The target is the type VI secretion system tube protein Hcp from Cellulomonas.

Target sequence: MSTHAYLRIESVEGGSTDRHHEGWIEVRSFTWSETSGAGAGGHAAVSGRVTASPLVVTADVSVASPRLMVACARNERFDVAELEVVQAGENGGRPFLRWRLQDVVVSGYAVTAEDFLPVDTITLRFESLRFDVVPQQPDGTPGSPVTGEVDFTRPSR

Starting binder sequence: SSEDEEEEDEEIIELFLELLEFMMKDPKKYDRDELFHLFDMLKNAVGNPELLAQFKAEFEAFKAKHQ

Computed backbone of the complex, before any changes:
């Protein structure tokens, strides 16, 4: 069973020919984390605050790459970006992970080489995240979504 | 001005794609560090006409060296 990830940034044309993700950016890997509370080495961690890393994405260099390079250099803001992870197969191409980021900036862009292929590292900072996880049931049909939301403009409880 | 910036950005995008084409056409032919230096210079040339002119000169020399 193979897994595919796709990134869409509003107004950015990517190179995907996947029928459900036409024009998206094909993603190799992504990393995101969040941490509750504490300053670096700080006494009495500040309870109730959440800090999150940017979303860091690697992708093969594509038609989107120079657009993202320019966006990064100009601190361009995008209203929405979406990340979807799908499993190839009979789940109808339905994503099992879906992220919607709002108020997005490309805060980093780098090109590196892996095995003579150029690879982008794209760093996205955002103000809020809504996500869904859709588990697969034993018969291959989608289960009930589990959703969450984090808004970094408000204190968490 | 936003019109001048759009024209420069479009030029930078075209130069990036041309450089990428060189890399992908015959990836073992070119020195990897030289290619990534050119990509880095182009990245830094956004909003910097002096660096863009320098990039163009270095890219022309690169193309002439490799025909």
């Amino acid at each position: 069973m193979s897994t595919h990830a796709y990134l869409r940034i509003e107004s950015v044309e990517g190179g995907s020919t996947d029928r459900h993700h036409e024009g998206w950016i094909e993603v190799r890997s992504f990393t995101w984390s969040e941490t509750s509370g504490a300053g670096a080495g700080g006494h009495a961690a500040v309870s109730g605050r959440v800090t999150a890393s940017p979303l860091v994405v690697t992708a093969d260099v594509s038609v989107a790459s120079p657009r993202l390079m320019v966006a990064c250099a100009r601190n361009e803001r995008f209203d929405v970006a979406e990340l979807e992870v799908v499993q190839a197969g009979e789940n109808g191409g339905r994503p099992f992970l879906r992220w919607r980021l709002q108020d997005v900036v490309v805060s980093g862009y780098a090109v590196t080489a892996e095995d003579f292929l150029p690879v982008d590292t794209i760093t996205l900072r955002f103000e809020s995240l809504r996500f869904d996880v859709v588990p697969q049931q034993p018969d291959g049909t989608p289960g009930s979504p589990v959703t969450g939301e984090v808004d970094f403009t408000r204190p968490s409880r | 001005s936003s019109e001048d910036e759009e024209e420069e950005d479009e030029e930078i995008i075209e130069l990036f794609l041309e450089l990428l084409e060189f890399m992908m056409k015959d990836p073992k032919k070119y020195d990897r560090d030289e290619l990534f230096h050119l990509f880095d210079m182009l990245k830094n040339a956004v909003g910097n006409p002096e660096l863009l002119a320098q990039f163009k000169a270095e890219f022309e020399a690169f193309k002439a060296k490799h025909q």

All structures and binding effects described here come from computed models of the complex, not from measurement.

In the first mutant, D9E/F16L renders the binder far less sticky toward the target, as predicted. In the starting design, which remains the working design, binder Asp9 rests against target Val70 and Arg74 and forms a salt bridge with the arginine. Binder Phe16 covers target Val61, Ser65, Pro66 and Met69. The mutant cannot be placed reliably, so its contacts are unknown. Either the longer acid or the loss of the broad aromatic ring could be responsible.

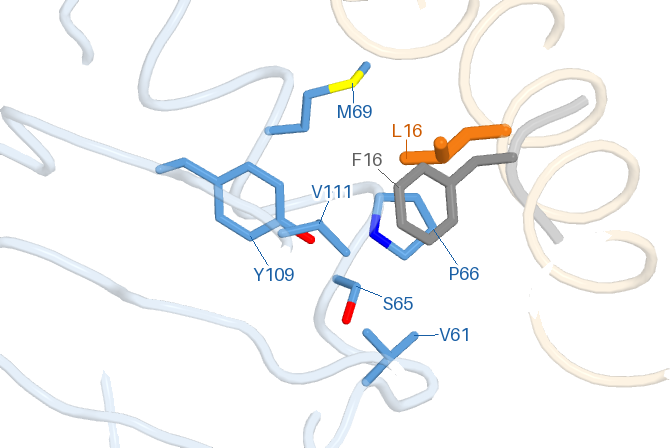
Close-up of F16L near target Val61, Ser65, Pro66 and Met69, with the old side chain gray, the new one orange and target residues blue. The close-ups each come from a single predicted structure, whose polar contacts are dashed; some don't hold up in repeat predictions, and the text doesn't count them.

Binding is next assessed for F36Y; this mutant is predicted to bind less strongly than the working design. Phe36, in the binder's second helix, lies across target Val111, Thr112 and Ala113. Tyrosine keeps Thr112 and hydrogen-bonds to the Ala113 backbone, but leaves Val111 to binder Phe39, while binder Leu17 loses target Pro66. The hydrogen bond apparently does not repay the disturbed packing, and Phe36 stays.

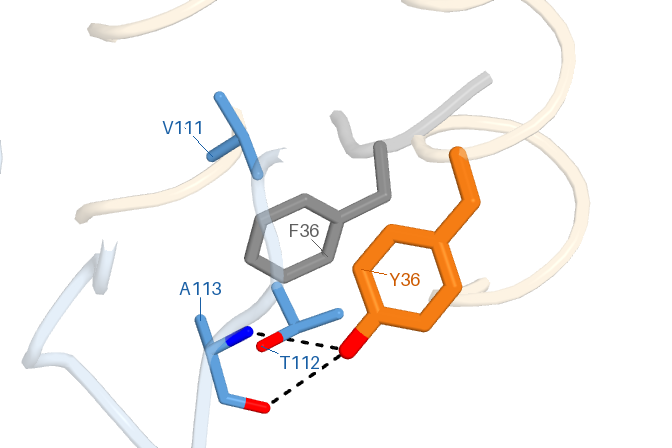
Close-up of F36Y with target Val111, Thr112 and Ala113.

With D9W applied, predicted binding is greatly reduced, and no dependable complex emerges. Tryptophan is bulky and uncharged, so it cannot reproduce the salt bridge to target Arg74 and may crowd Val70. This lone replacement suggests that the small acid matters, and Asp9 is retained.

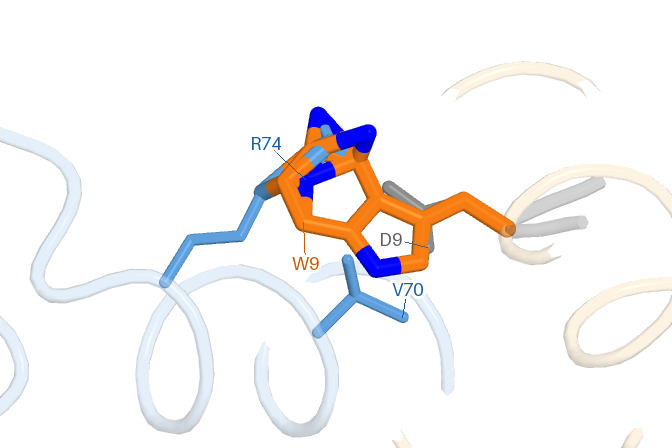
Close-up of D9W with target Val70 and Arg74.

F16L/M24A makes the binder much less sticky in the model, with no trustworthy placement on the target. Both replacements shrink nonpolar side chains in the first helix: Phe16 over the patch around target Pro66, and Met24 against target Pro118. Lost packing is a plausible cause, though the share of each is unknown. Neither is kept.

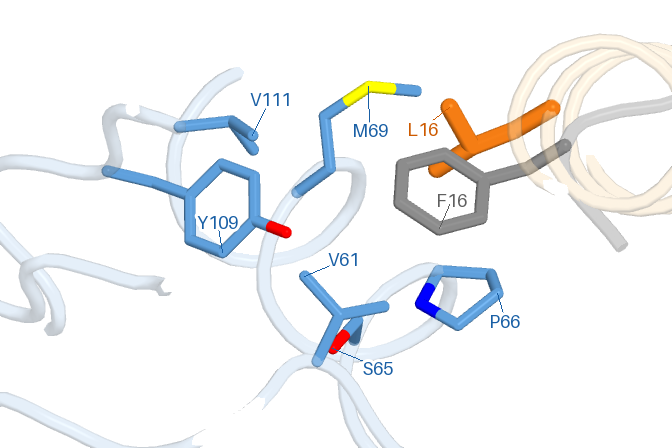
Close-up of F16L with target Val61, Ser65, Pro66, Met69, Tyr109 and Val111.

The I13L/P27M mutant is computed to bind far less strongly than the working design and is set aside. Binder Ile13 ordinarily touches target Pro66, and Pro27, in the loop between the binder's helices, meets target Phe116. The mutant's position is too uncertain to reveal new contacts. Altered branching at position 13 or a loop freed from proline's constraint might each upset the fit.

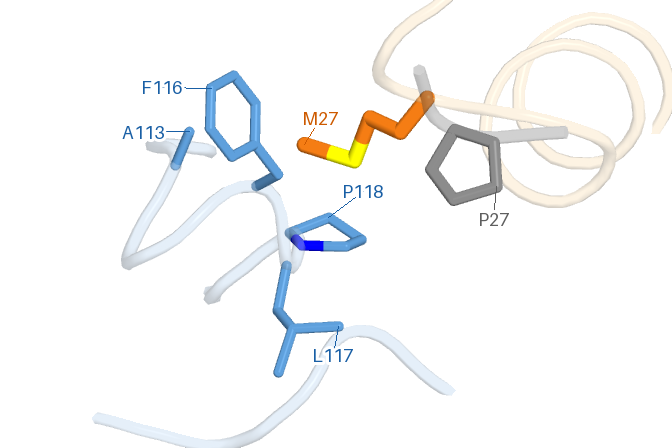
Close-up of P27M with target Ala113, Phe116, Leu117 and Pro118.

With I13A/M24F applied, binding is expected to be reduced, and the working design is unchanged. Binder Ala13 still reaches target Pro66, and Phe24 still meets target Pro118. The partners are the same as before, so the contacts alone do not explain the decline.

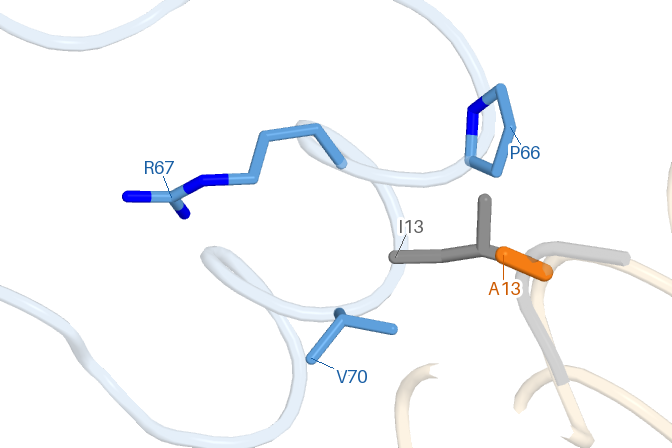
Close-up of I13A with target Pro66, Arg67 and Val70.

F16Y/V46A sharply lowers the binder's predicted stickiness and leaves its placement unresolved. Tyrosine brings a hydroxyl to the largely nonpolar site of Phe16. Alanine trims Val46, which follows the second helix and packs against target Val70, Ala73 and Arg74. Burying a polar group and opening a gap could both be costly, and neither replacement is carried forward.

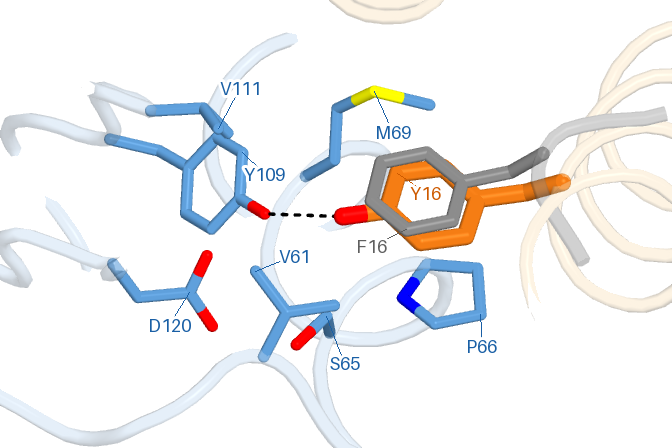
Close-up of F16Y with target Val61, Ser65, Pro66, Met69, Tyr109, Val111 and Asp120.

For L20W, the mutant is predicted to bind more strongly than the working design. Leu20, in the binder's first helix, touches only target Val61, whereas tryptophan extends to Ser62 as well. Binder Met24 shifts from target Pro118 to Leu117, which binder Pro27 also reaches. The broad indole ring probably covers this target loop better than leucine can. The mutant becomes the working design.

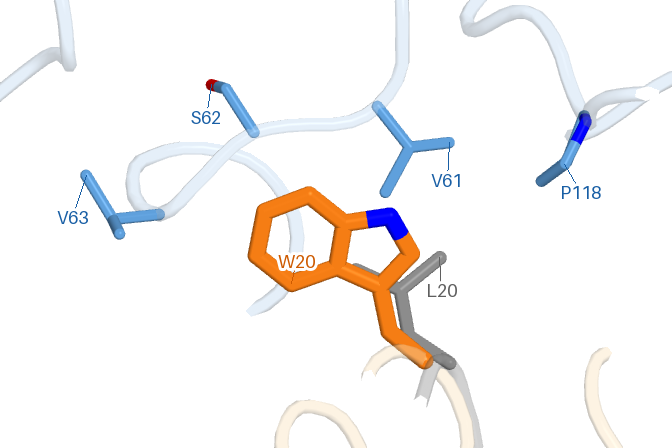
Close-up of L20W with target Val61, Ser62, Val63 and Pro118.

With R32K/L42G applied, computed binding is greatly reduced, and the complex cannot be modelled with confidence. In the working design, binder Arg32 lies against target Asp115 and Phe116 and hydrogen-bonds to the Asp115 backbone, while Leu42 only grazes target Met69. Lysine keeps the charge but may miss that bond, and glycine could destabilize the second helix. Both are dropped.

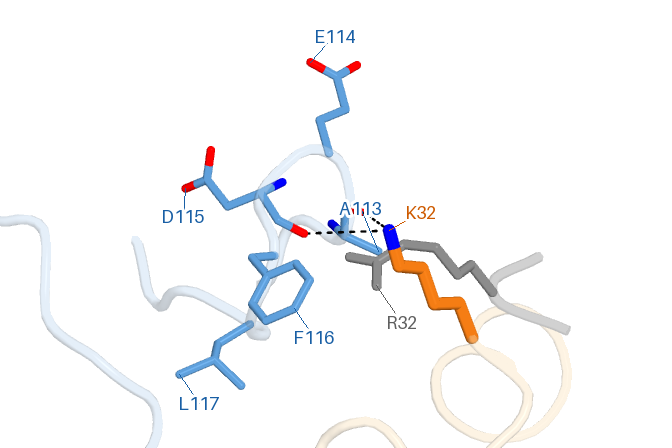
Close-up of R32K with target Ala113, Glu114, Asp115, Phe116 and Leu117.

I12Q leaves the binder less sticky by prediction and is not adopted. Binder Ile12 brushes target Met69 and Val70, and glutamine retains only the light touch on Met69. Binder Phe16 gains target Val111 and Leu42 settles against Met69, but these gains evidently do not compensate. A polar amide may suit this nonpolar edge poorly.

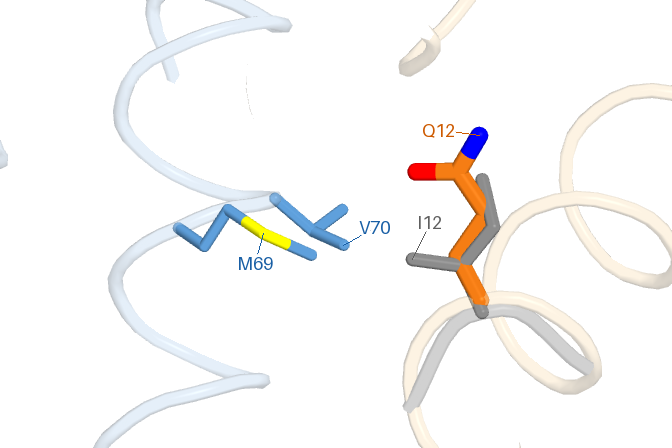
Close-up of I12Q with target Met69 and Val70.

The D9H/R32A mutant is predicted to bind far less strongly than the working design, which stands. No reliable arrangement of the complex is found. Histidine removes the negative charge facing target Arg74, and alanine cannot supply the side-chain hydrogen bond to the target Asp115 backbone. The result agrees with a need for Asp9, without isolating it.

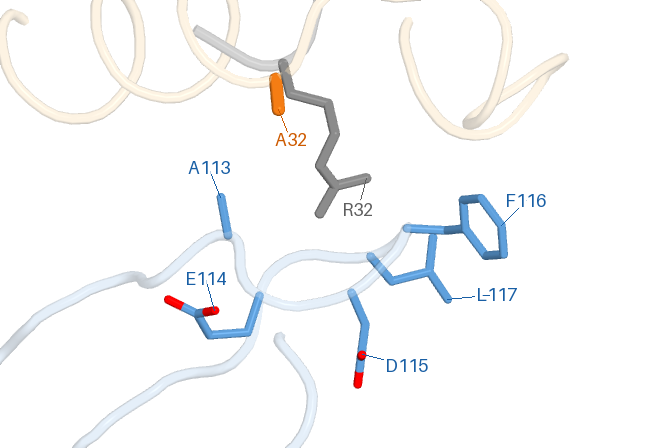
Close-up of R32A, with the mutant laid onto the earlier design's pose, near target Ala113, Asp115 and Phe116.

With E5Q/W20L applied, modelled binding is reduced. Binder Gln5 still lies against target Arg74, but a hydrogen bond takes the place of the salt bridge made by Glu5. Leu20 keeps target Val61 and gives up Ser62, and binder Pro27 loses target Leu117. The reversal at position 20 may suffice to explain the decline, so the cost of neutralizing Glu5 is uncertain. Glu5 and Trp20 remain.

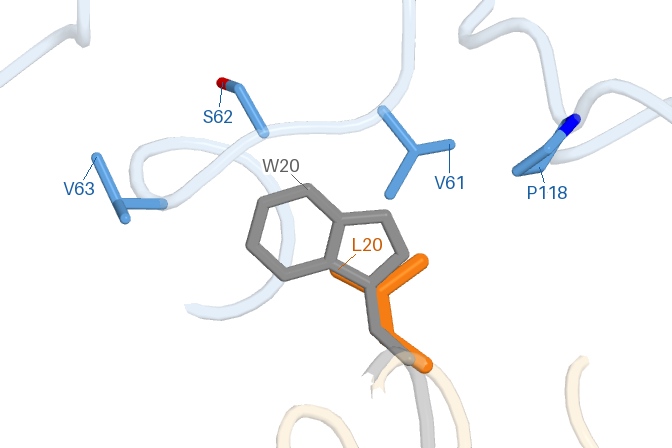
Close-up of W20L with target Val61, Ser62, Val63 and Pro118.

K28E/F36V renders the binder stickier in the prediction. Binder loop residue 28 contacts target Phe116 with either charge. Val36 keeps target Thr112 and Ala113 but gives up Val111 and Pro118, while binder Lys43 regains a hydrogen bond to the target Tyr109 backbone that is present in the starting design. Taken with F36Y, this suggests that a compact side chain lets the second helix sit better along the target strand, although K28E may contribute. Both replacements join the working design.

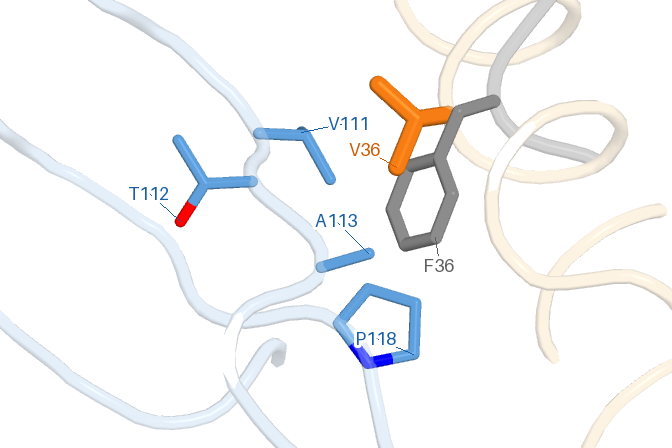
Close-up of F36V with target Val111, Thr112, Ala113 and Pro118.

When W20L/L38F is assessed, the mutant is computed to bind less strongly and is discarded. Binder Trp20 now spans target Val61, Ser62 and Val63, and leucine falls short of Val63. Binder Pro27 again loses target Leu117, and Val46 loses target Arg74. Neither residue at position 38 makes a lasting contact with the target, so the loss of tryptophan is the likelier cause.

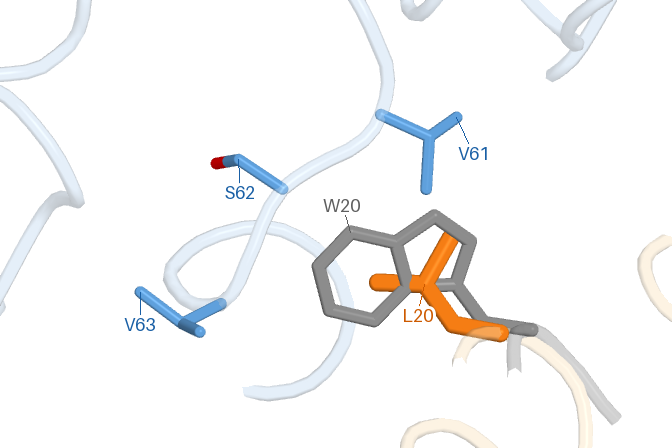
Close-up of W20L with target Val61, Ser62 and Val63.

With E6K/R32P applied, predicted binding is roughly maintained, and the working design is left as it is. Binder position 6 has no persistent target partner with either charge. Pro32 still touches target Phe116 but lacks the hydrogen bond that Arg32 now makes to that residue's backbone. Binder Phe39 gains target Pro118, while Pro27 loses Phe116. The arginine's hydrogen bond thus seems dispensable here.

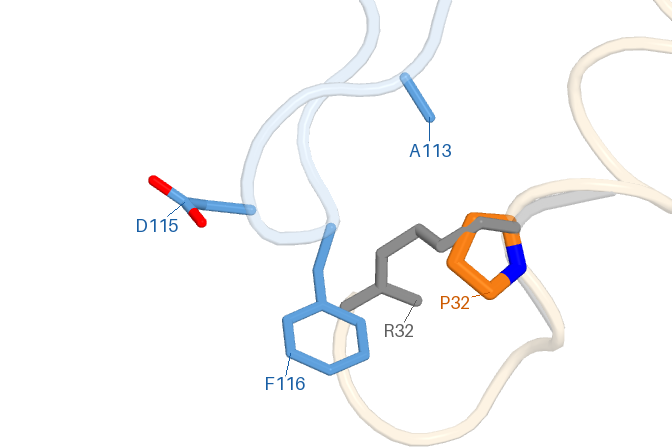
Close-up of R32P with target Ala113, Asp115 and Phe116.

E6K/L38F makes the binder stickier in the model. Neither position contacts the target consistently, before or after. Elsewhere, binder Met24 and Phe39 gain target Pro118 and Leu42 gains target Met69, while Met23 loses Pro118 and Val36 loses target Ala113. The effect is presumably indirect, perhaps an adjustment in how the binder's helices pack, and it cannot be assigned to either replacement alone. Both enter the working design.

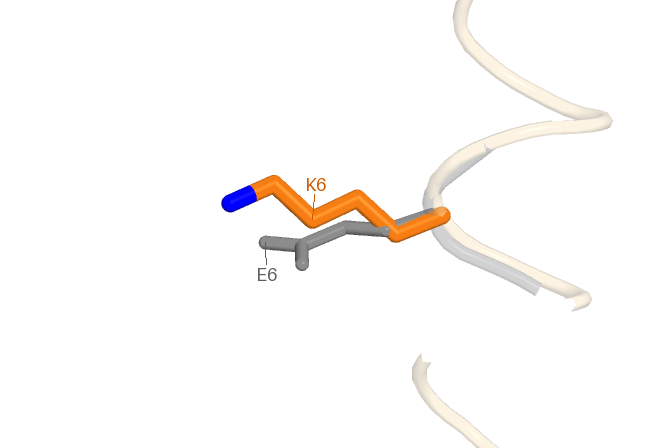
Close-up of E6K, with no target residue close enough to be drawn.

The D26E/R32P mutant is predicted to bind about as strongly as the working design and is not taken up. Binder loop position 26 has no stable contact with the target as either acid. Arg32 here rests against target Ala113, and proline meets Phe116 instead. Proline is again tolerated, possibly because it falls near the start of the second helix, where it disrupts helical hydrogen bonding least.

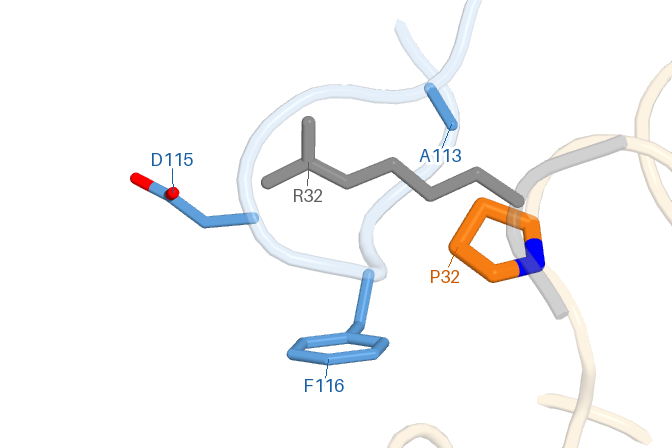
Close-up of R32P with target Ala113, Asp115 and Phe116.

The best design overall carries E6K/L20W/K28E/F36V/L38F. It is predicted to bind far better than the starting design, and its interface is modelled with confidence.

Final binder sequence: SSEDEKEEDEEIIELFLELWEFMMKDPEKYDRDELVHFFDMLKNAVGNPELLAQFKAEFEAFKAKHQ

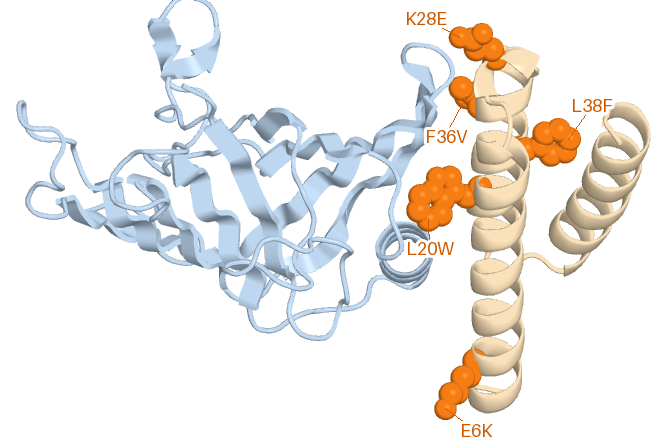
The whole final complex, with the target pale blue, the binder pale orange and side chains that differ from the start shown as orange spheres.

Against this target, the predictions favor a largely nonpolar binding face with an acidic end. Binder Glu5, Glu8 and Asp9 form salt bridges with target Arg74, and the case for a small acid is strongest at position 9. Binder Ile13, Phe16 and Leu17 gather around target Pro66, with Phe16 also covering Val61, Ser65 and Met69. Position 20 favors a large aromatic side chain spanning target Val61 to Val63, and tryptophan there is the only gain traced to a single replacement.

At the other end, binder Met24, Leu35 and Phe39 supply nonpolar packing around target Pro118, and Pro27 and Glu28 meet target Phe116. Position 36 appears to suit a compact nonpolar residue beside target Thr112, while position 32 accepts arginine or proline. Binder Leu42 and Lys43 lie against target Met69, with the lysine hydrogen-bonded to the Tyr109 backbone, and Val46 touches target Ala73. Positions 6 and 38 may help together without steady contacts of their own.

The predictions disfavor tryptophan at binder position 9, glutamine at 12, a return to leucine at 20 and tyrosine at 36. They also argue for keeping Ile13 and Phe16, although those residues are only ever changed alongside others.